User: How does a nanobody grip a surface where exposed acidic side chains surround a small hydrophobic patch? The target is a TIGR01244 family protein from Tardibacter chloracetimidivorans.

Target sequence: MFKKLDEKTFVAGQIAPADLAEARTTGITLVINNRPDGEAPGQPGGSEIEAAARAAGMDYAAIPVSGGFSMEQVEAMRTALESADGPVLAFCRSGTRSTNLWSLARASMGDSPQSLSEKAAAQGYDLSPLMGALTQLSSKS

Starting nanobody: QVQLVESGGALVQPGGSLRLSCAASGFTSRILLMRWYRQAPGKEREWVAGMWADIPSKSYEDSVKGRFTISRDDARNTVYLQMNSLKPEDTAVYYCNVKTRRSYWGQGTQVTVSS

Folding the sequences together gives this model.
Amino acid sequence: MFKKLDEKTFVAGQIAPADLAEARTTGITLVINNRPDGEAPGQPGGSEIEAAARAAGMDYAAIPVSGGFSMEQVEAMRTALESADGPVLAFCRSGTRSTNLWSLARASMGDSPQSLSEKAAAQGYDLSPLMGALTQLSSKS
Amino acid sequence: QVQLVESGGALVQPGGSLRLSCAASGFTSRILLMRWYRQAPGKEREWVAGMWADIPSKSYEDSVKGRFTISRDDARNTVYLQMNSLKPEDTAVYYCNVKTRRSYWGQGTQVTVSS
Repeated sequence: MFKKLDEKTFVAGQIAPADLAEARTTGITLVINNRPDGEAPGQPGGSEIEAAARAAGMDYAAIPVSGGFSMEQVEAMRTALESADGPVLAFCRSGTRSTNLWSLARASMGDSPQSLSEKAAAQGYDLSPLMGALTQLSSKS
Repeated sequence: QVQLVESGGALVQPGGSLRLSCAASGFTSRILLMRWYRQAPGKEREWVAGMWADIPSKSYEDSVKGRFTISRDDARNTVYLQMNSLKPEDTAVYYCNVKTRRSYWGQGTQVTVSS
């Protein structure tokens, strides 16, 4: 259900309010919602997920992604990841957007594109289309 | 020295408004997250509102949505909580919380809503 990308970051497809109990027992301290509201019928609203996360004692951030990624979204993801006291859970529809944004944020912090690609691939996520951007972000620092 | 100094707490009648301020100084690391908490007599401290440095959305506890607004003035390094339509249940000590990689707390400012 929650796929572990590294020691601090888990990703998932769409979660429901009930899943926050598992998130708490996993040690999650911050939930990041990368899915815009209203993408599908019956999709839980971000506000419902936020309420459940806060009731369980976790922080919450919404960084919605549709289509490509902006540097504003990369910086927002970096801020959220840096602020967390413990493990983070990021989600979207399938986990792909969350994984991609995680990789861009980590690259901007200096992580190697090769290492990021290996971690994502271990969980079934393909960063091949992003390697150019990851290399650029990683080398800029 | 990192310092967080809250101000603006007062005695106000139900339906009134207050604006709390939290002046932040001495930070050498980037501020990532700013929050307000409150603690009513005999209760545990509870989260009220939050905003991130680089995430445009703001978040509020359900009972204060539509009445309270968190904001900041980057030039003055100050976080605000505008409180409108105050109710007796809003009576509490209000605390500013600022997070870099570490969490910092102010000493609190008392808000009392009573007729």

Advisor: It has to cover nonpolar groups while finding partners for the charges it shields from water. Here the target offers Leu30, Ala61, Ile63, Ala76 and Ala80, bordered by Glu50, Asp59, Glu75, Glu82, Asp85 and the basic Arg54. Numbering runs sequentially along each chain, not by an antibody scheme. All structures and binding effects here are computed, not measured.

User: In CDR1, the binder's Arg30 hydrogen-bonds to target Thr79 and forms a salt bridge with Glu82. Is Arg30Thr predicted to bind more strongly than the starting design?

Advisor: No, it is predicted to be far weaker, with no reliable bound arrangement. Threonine is short and uncharged, so losing those polar links may matter in this background.

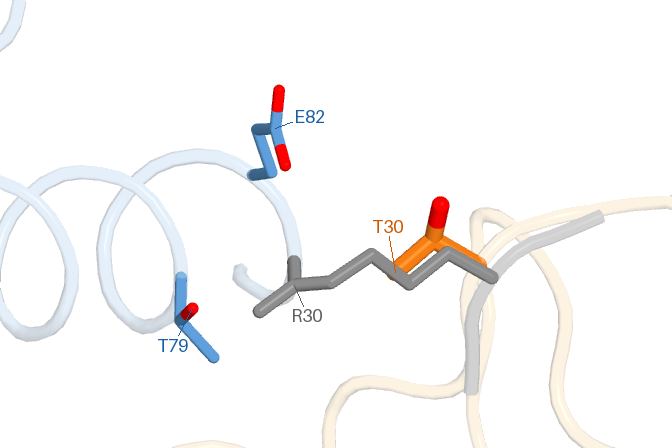
Arg30Thr, overlaid on the earlier design's pose near target Thr79 and Glu82, with the old side chain gray, the new one orange and target residues blue. These views use one predicted model apiece and draw its polar contacts as dashes; the discussion ignores those that don't recur across predictions.

User: The binder's Arg101, in CDR3, only grazes target Glu82. Is Arg101Phe stronger or weaker?

Advisor: Much weaker in the prediction, and its placement is uncertain. A rigid aromatic ring may be hard to accommodate beside that acidic edge.

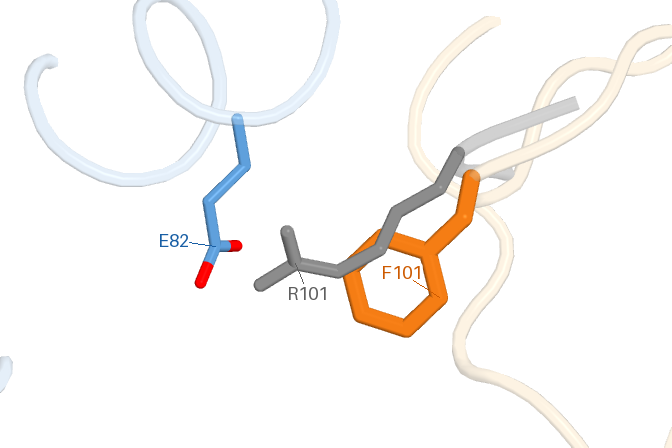
Arg101Phe beside target Glu82.

User: In CDR2, the binder's Ile55 rests against target Ile63 and Ala76. Is binding impaired by Ile55Tyr?

Advisor: Yes, predicted binding is badly impaired, and the mutant finds no convincing position. Tyrosine is probably too bulky for the spot isoleucine fills.

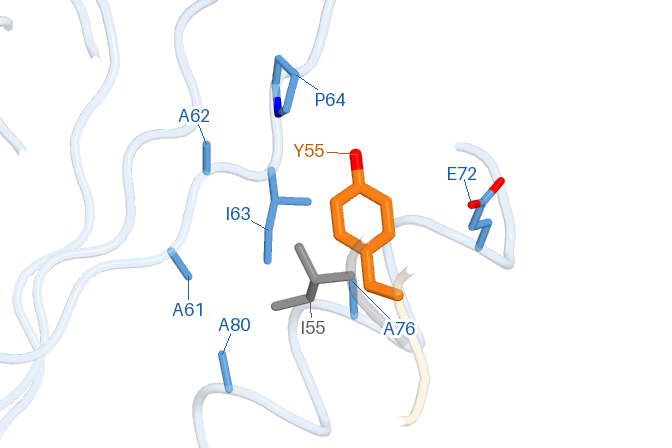
Ile55Tyr near target Ala61, Ile63, Glu72 and Ala76.

User: I only have budget for mutants that improve binding. Does Ile55Arg, at that same nonpolar contact, qualify?

Advisor: It doesn't; predicted binding drops steeply, with no dependable docking. A charged group probably suits these hydrocarbon neighbors poorly, however acidic the wider surface.

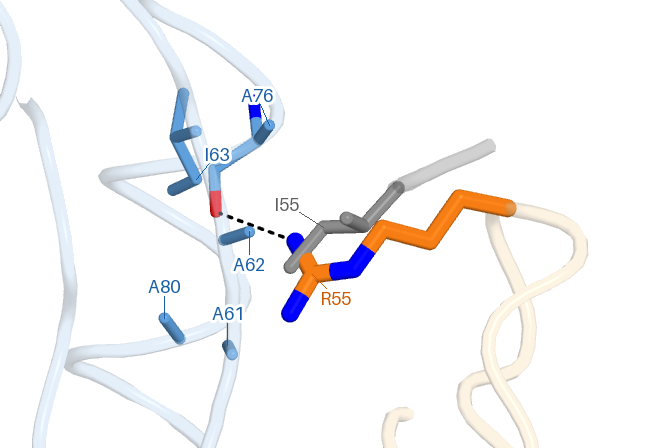
Ile55Arg near target Ala61, Ile63, Ala76 and Ala80.

User: The binder's Ser59, in CDR2, hydrogen-bonds to target Glu50. Which direction does binding move with Ser59Val?

Advisor: Sharply downward in the model, which leaves the complex unresolved. Valine lacks the hydroxyl and adds branched bulk beside a charged partner, and either could hurt.

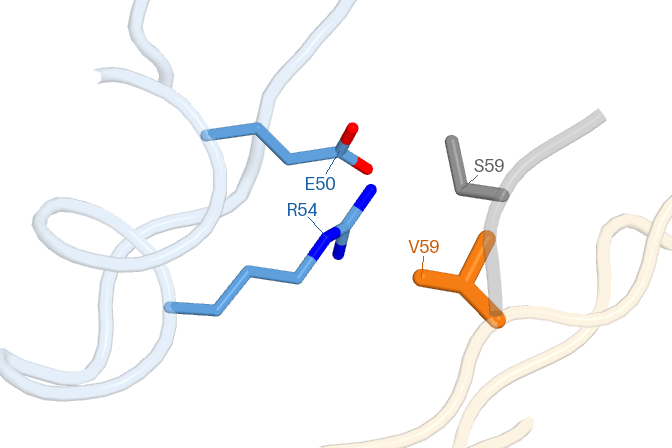
Ser59Val beside target Glu50 and Arg54.

User: The binder's Asp54, in CDR2, hydrogen-bonds to target Thr79 and lies near Glu75. Is Asp54Asn a stronger binder than the starting design?

Advisor: Yes, it is predicted to be stronger, and it becomes the working design. Asparagine keeps the Thr79 hydrogen bond, packs against that residue and adds a hydrogen bond to the Glu75 backbone. The likely benefit is that a similarly sized amide removes repulsion between two carboxylates while supplying a donor.

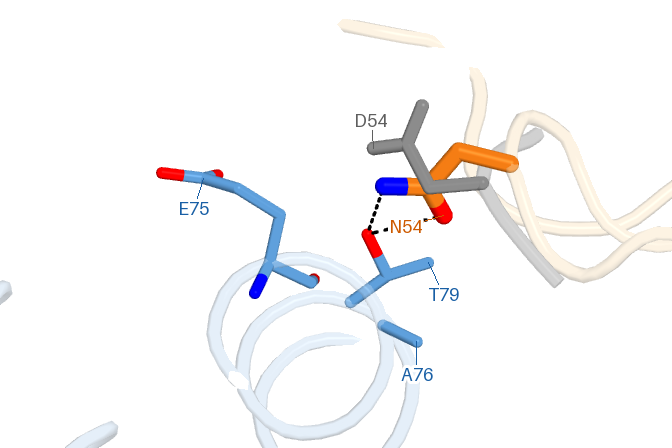
Asp54Asn near target Glu75, Ala76 and Thr79.

User: With the binder's Asn54 now bonded to target Thr79 and the Glu75 backbone, is Asn54Phe stronger or weaker?

Advisor: Far weaker, by prediction. The ring lies against Glu75 and Thr79 but makes neither hydrogen bond. Neutrality alone seems insufficient; the position appears to need a compact polar group.

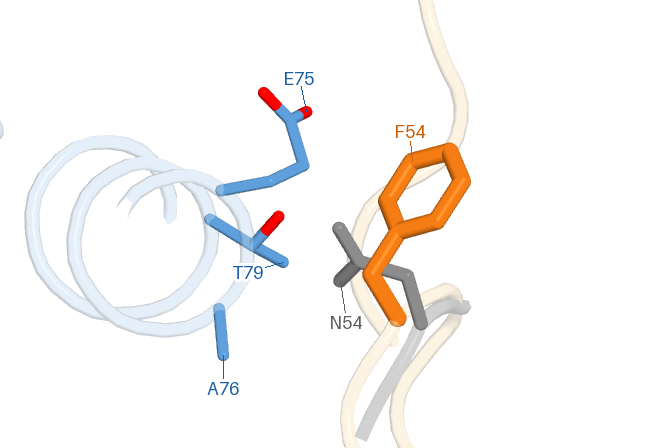
Asn54Phe near target Glu75, Ala76 and Thr79.

User: The binder's Ile55 still touches target Ile63 and Ala76. With Asn54 in place, is binding impaired by Ile55Tyr?

Advisor: Yes, the model has it impaired. This time tyrosine settles against Glu72 and Ala76, losing contact with Ile63. That suggests the larger ring cannot reproduce isoleucine's fit.

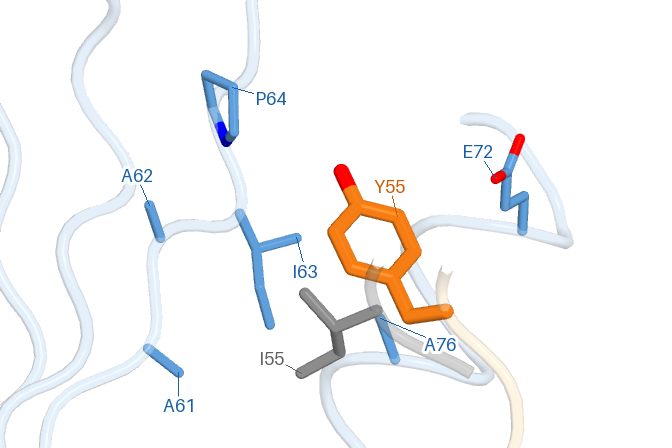
Ile55Tyr in the Asn54 background, near target Ile63, Glu72 and Ala76.

User: The binder's Trp52, in CDR2, covers target Leu30, Ala61, Ala80 and Ser83 and hydrogen-bonds to the Tyr60 backbone. Does Trp52Val earn a place in my budget?

Advisor: It doesn't; computed binding falls a long way, and no trustworthy complex emerges. Valine can neither span that patch nor replace the indole's hydrogen bond, which probably removes a central anchor.

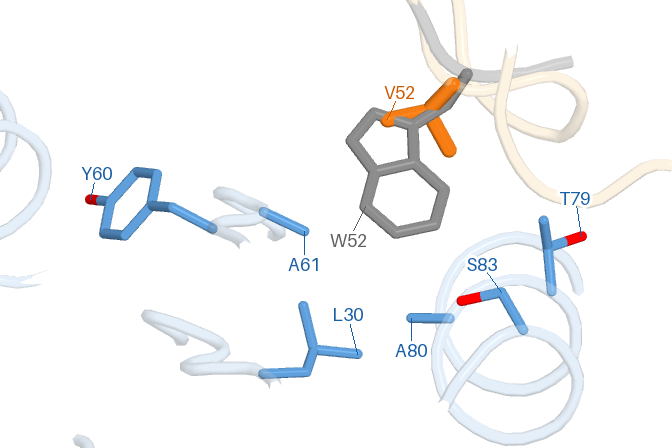
Trp52Val, overlaid on the earlier design's pose near target Leu30, Tyr60, Ala61, Ala80 and Ser83.

User: In the working design, the binder's Arg30 hydrogen-bonds to target Thr79. Which way does binding move with Arg30Ser?

Advisor: Nowhere; the prediction stays about flat, so Arg30 remains. Serine makes no lasting target contact, suggesting arginine is dispensable here. Threonine was tried before Asp54Asn, when Arg30 also paired with Glu82, so either the background or threonine's branching could explain the difference.

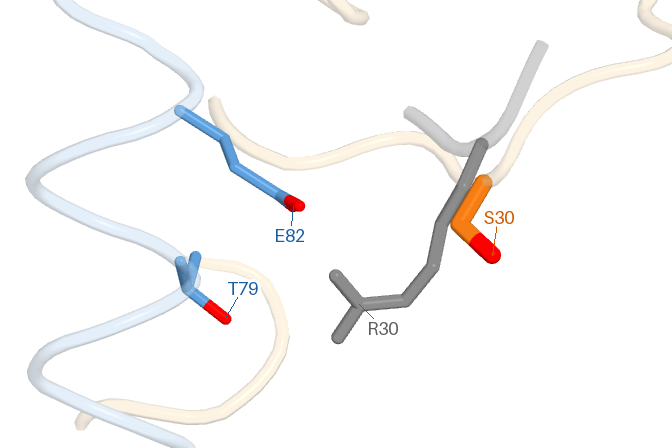
Arg30Ser near target Thr79 and Glu82.

User: Is Ser59Thr, at the binder's hydrogen bond to target Glu50, stronger than the working design?

Advisor: No, it is expected to be weaker. Threonine hydrogen-bonds to target Arg54 but merely presses against Glu50, and binder Asn54 loses its packing on Thr79. The extra methyl may shift the loop, so a hydroxyl alone seems not to be enough.

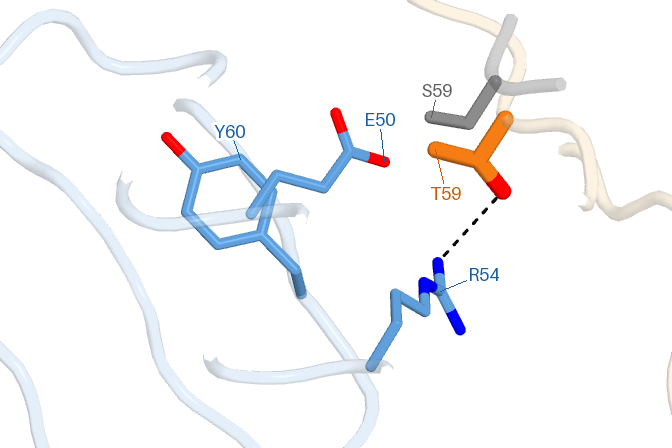
Ser59Thr near target Glu50, Arg54 and Tyr60.

User: The binder's Leu33, in CDR1, just brushes target Asp59. Is Leu33Pro stronger or weaker?

Advisor: Predicted to be much weaker, without a well-defined binding mode. So light a contact hardly explains that. Proline restricts the backbone and removes its amide hydrogen, so it may distort the loop.

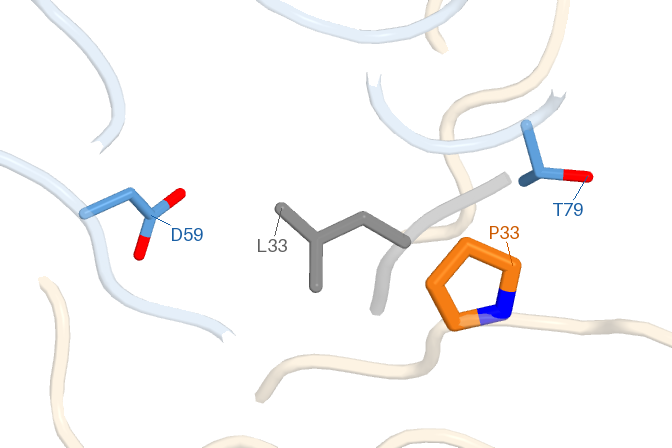
Leu33Pro near target Asp59 and Thr79.

User: The binder's Arg101 now forms a salt bridge with target Glu82. Is binding impaired by Arg101Gly?

Advisor: Not at all; predicted binding is greatly enhanced, and this mutant becomes the working design. Glycine only skims target residues 82 through 85. Elsewhere, binder Leu33 and Arg35 now pack against target Asp59, and binder Lys99 gains a salt bridge to it while losing a hydrogen bond to the Ser83 backbone. Removing bulk or adding flexibility may let the binder settle around Asp59, which would also fit phenylalanine's poor showing.

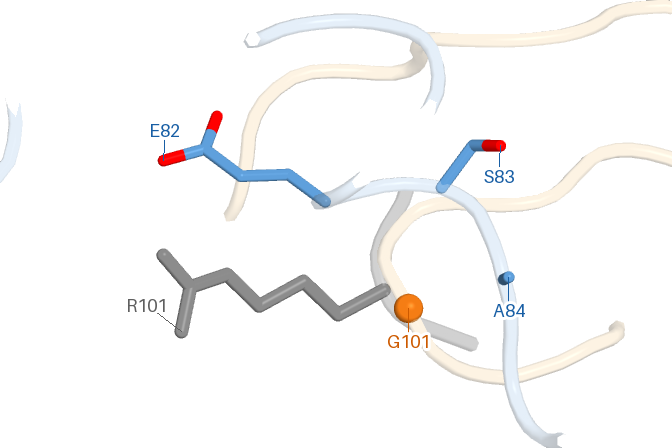
Arg101Gly near target Glu82, Ser83 and Ala84.

User: Now that the binder's Leu33 packs against target Asp59, does Leu33Ala qualify as an improvement?

Advisor: It doesn't; modelled binding goes down. Alanine has no persistent target contact. Binder Arg35 loses its packing on Asp59, and Trp52 loses its contact with Ala80 and its bond to the Tyr60 backbone. Binder Arg30 gains a salt bridge to Glu82 and Lys99 touches Ser83, evidently without compensating. Leucine probably helps position its neighbors.

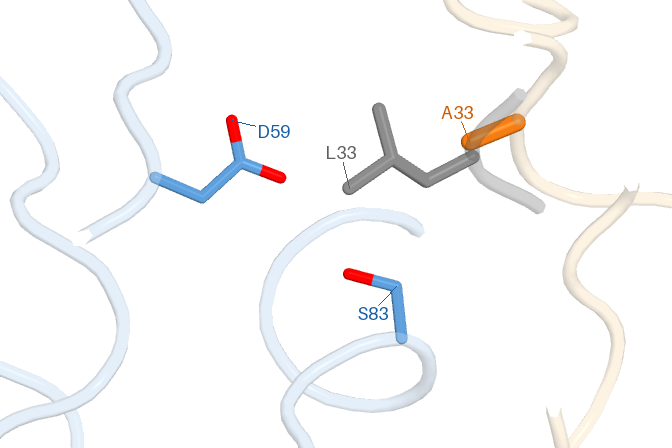
Leu33Ala near target Asp59 and Ser83.

User: The binder's Ser59 now hydrogen-bonds to both target Glu50 and Arg54. Where does Ser59Arg take binding?

Advisor: Steeply downward, in the prediction. Arginine forms a salt bridge with Glu50 but brings its positive charge close to target Arg54. Binder Leu33 and Arg35 stop packing on Asp59, and Trp52 loses its backbone hydrogen bond. As with valine and threonine, extra size may be the trouble, here compounded by repulsion.

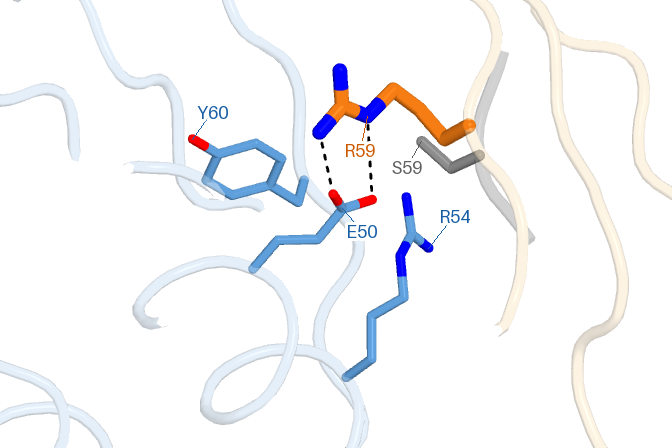
Ser59Arg near target Glu50, Arg54 and Tyr60.

User: The binder's Arg35, in CDR1, packs against target Asp59 and forms a salt bridge with it. Is Arg35Leu stronger than the working design?

Advisor: No, it is computed to be far weaker, and its position on the target is unsettled. Leucine cannot pair with the carboxylate, so that charge match is probably important.

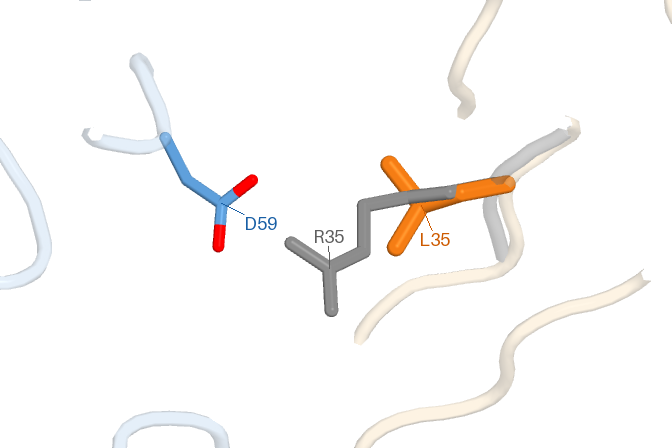
Arg35Leu, overlaid on the earlier design's pose beside target Asp59.

User: Which design comes out best, and what does this target want from a binder?

Advisor: The best is Asp54Asn+Arg101Gly, with a confidently modelled interface and far stronger predicted binding than the start.

Final nanobody: QVQLVESGGALVQPGGSLRLSCAASGFTSRILLMRWYRQAPGKEREWVAGMWANIPSKSYEDSVKGRFTISRDDARNTVYLQMNSLKPEDTAVYYCNVKTGRSYWGQGTQVTVSS

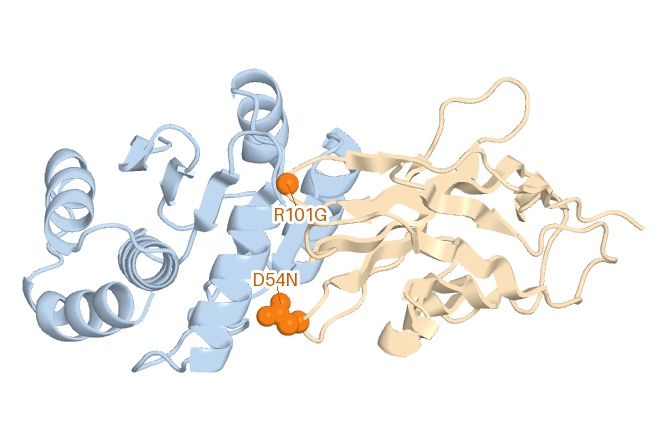
The whole final complex, with the target pale blue, the binder pale orange and the changed side chains as orange spheres.

The predictions favor a fitted hydrophobic center: a broad aromatic at binder position 52, as Trp52 provides, and the compact Ile55 against target Ile63 and Ala76. Binder Leu32 adds packing on target Thr79, Glu82 and Ser83, and framework Trp47 on target Arg54, though neither is varied here.

Around that center, they favor positive charge aimed at target Asp59, from binder Arg35 and Lys99, with Leu33 packed alongside and Lys99 also reaching Asp85. They favor a neutral amide at binder position 54, a small hydroxyl at 59 and glycine at 101, while position 30 tolerates serine in the Asn54 background.

They disfavor an acid or a ring at binder position 54, larger residues at 55 or 59, bulk at 101, and shrinking or stiffening position 33. Salt bridges to this acidic surface need judging individually, since predicted binding worsens despite a new one to Glu50 and improves greatly when Arg101 gives up its bridge to Glu82.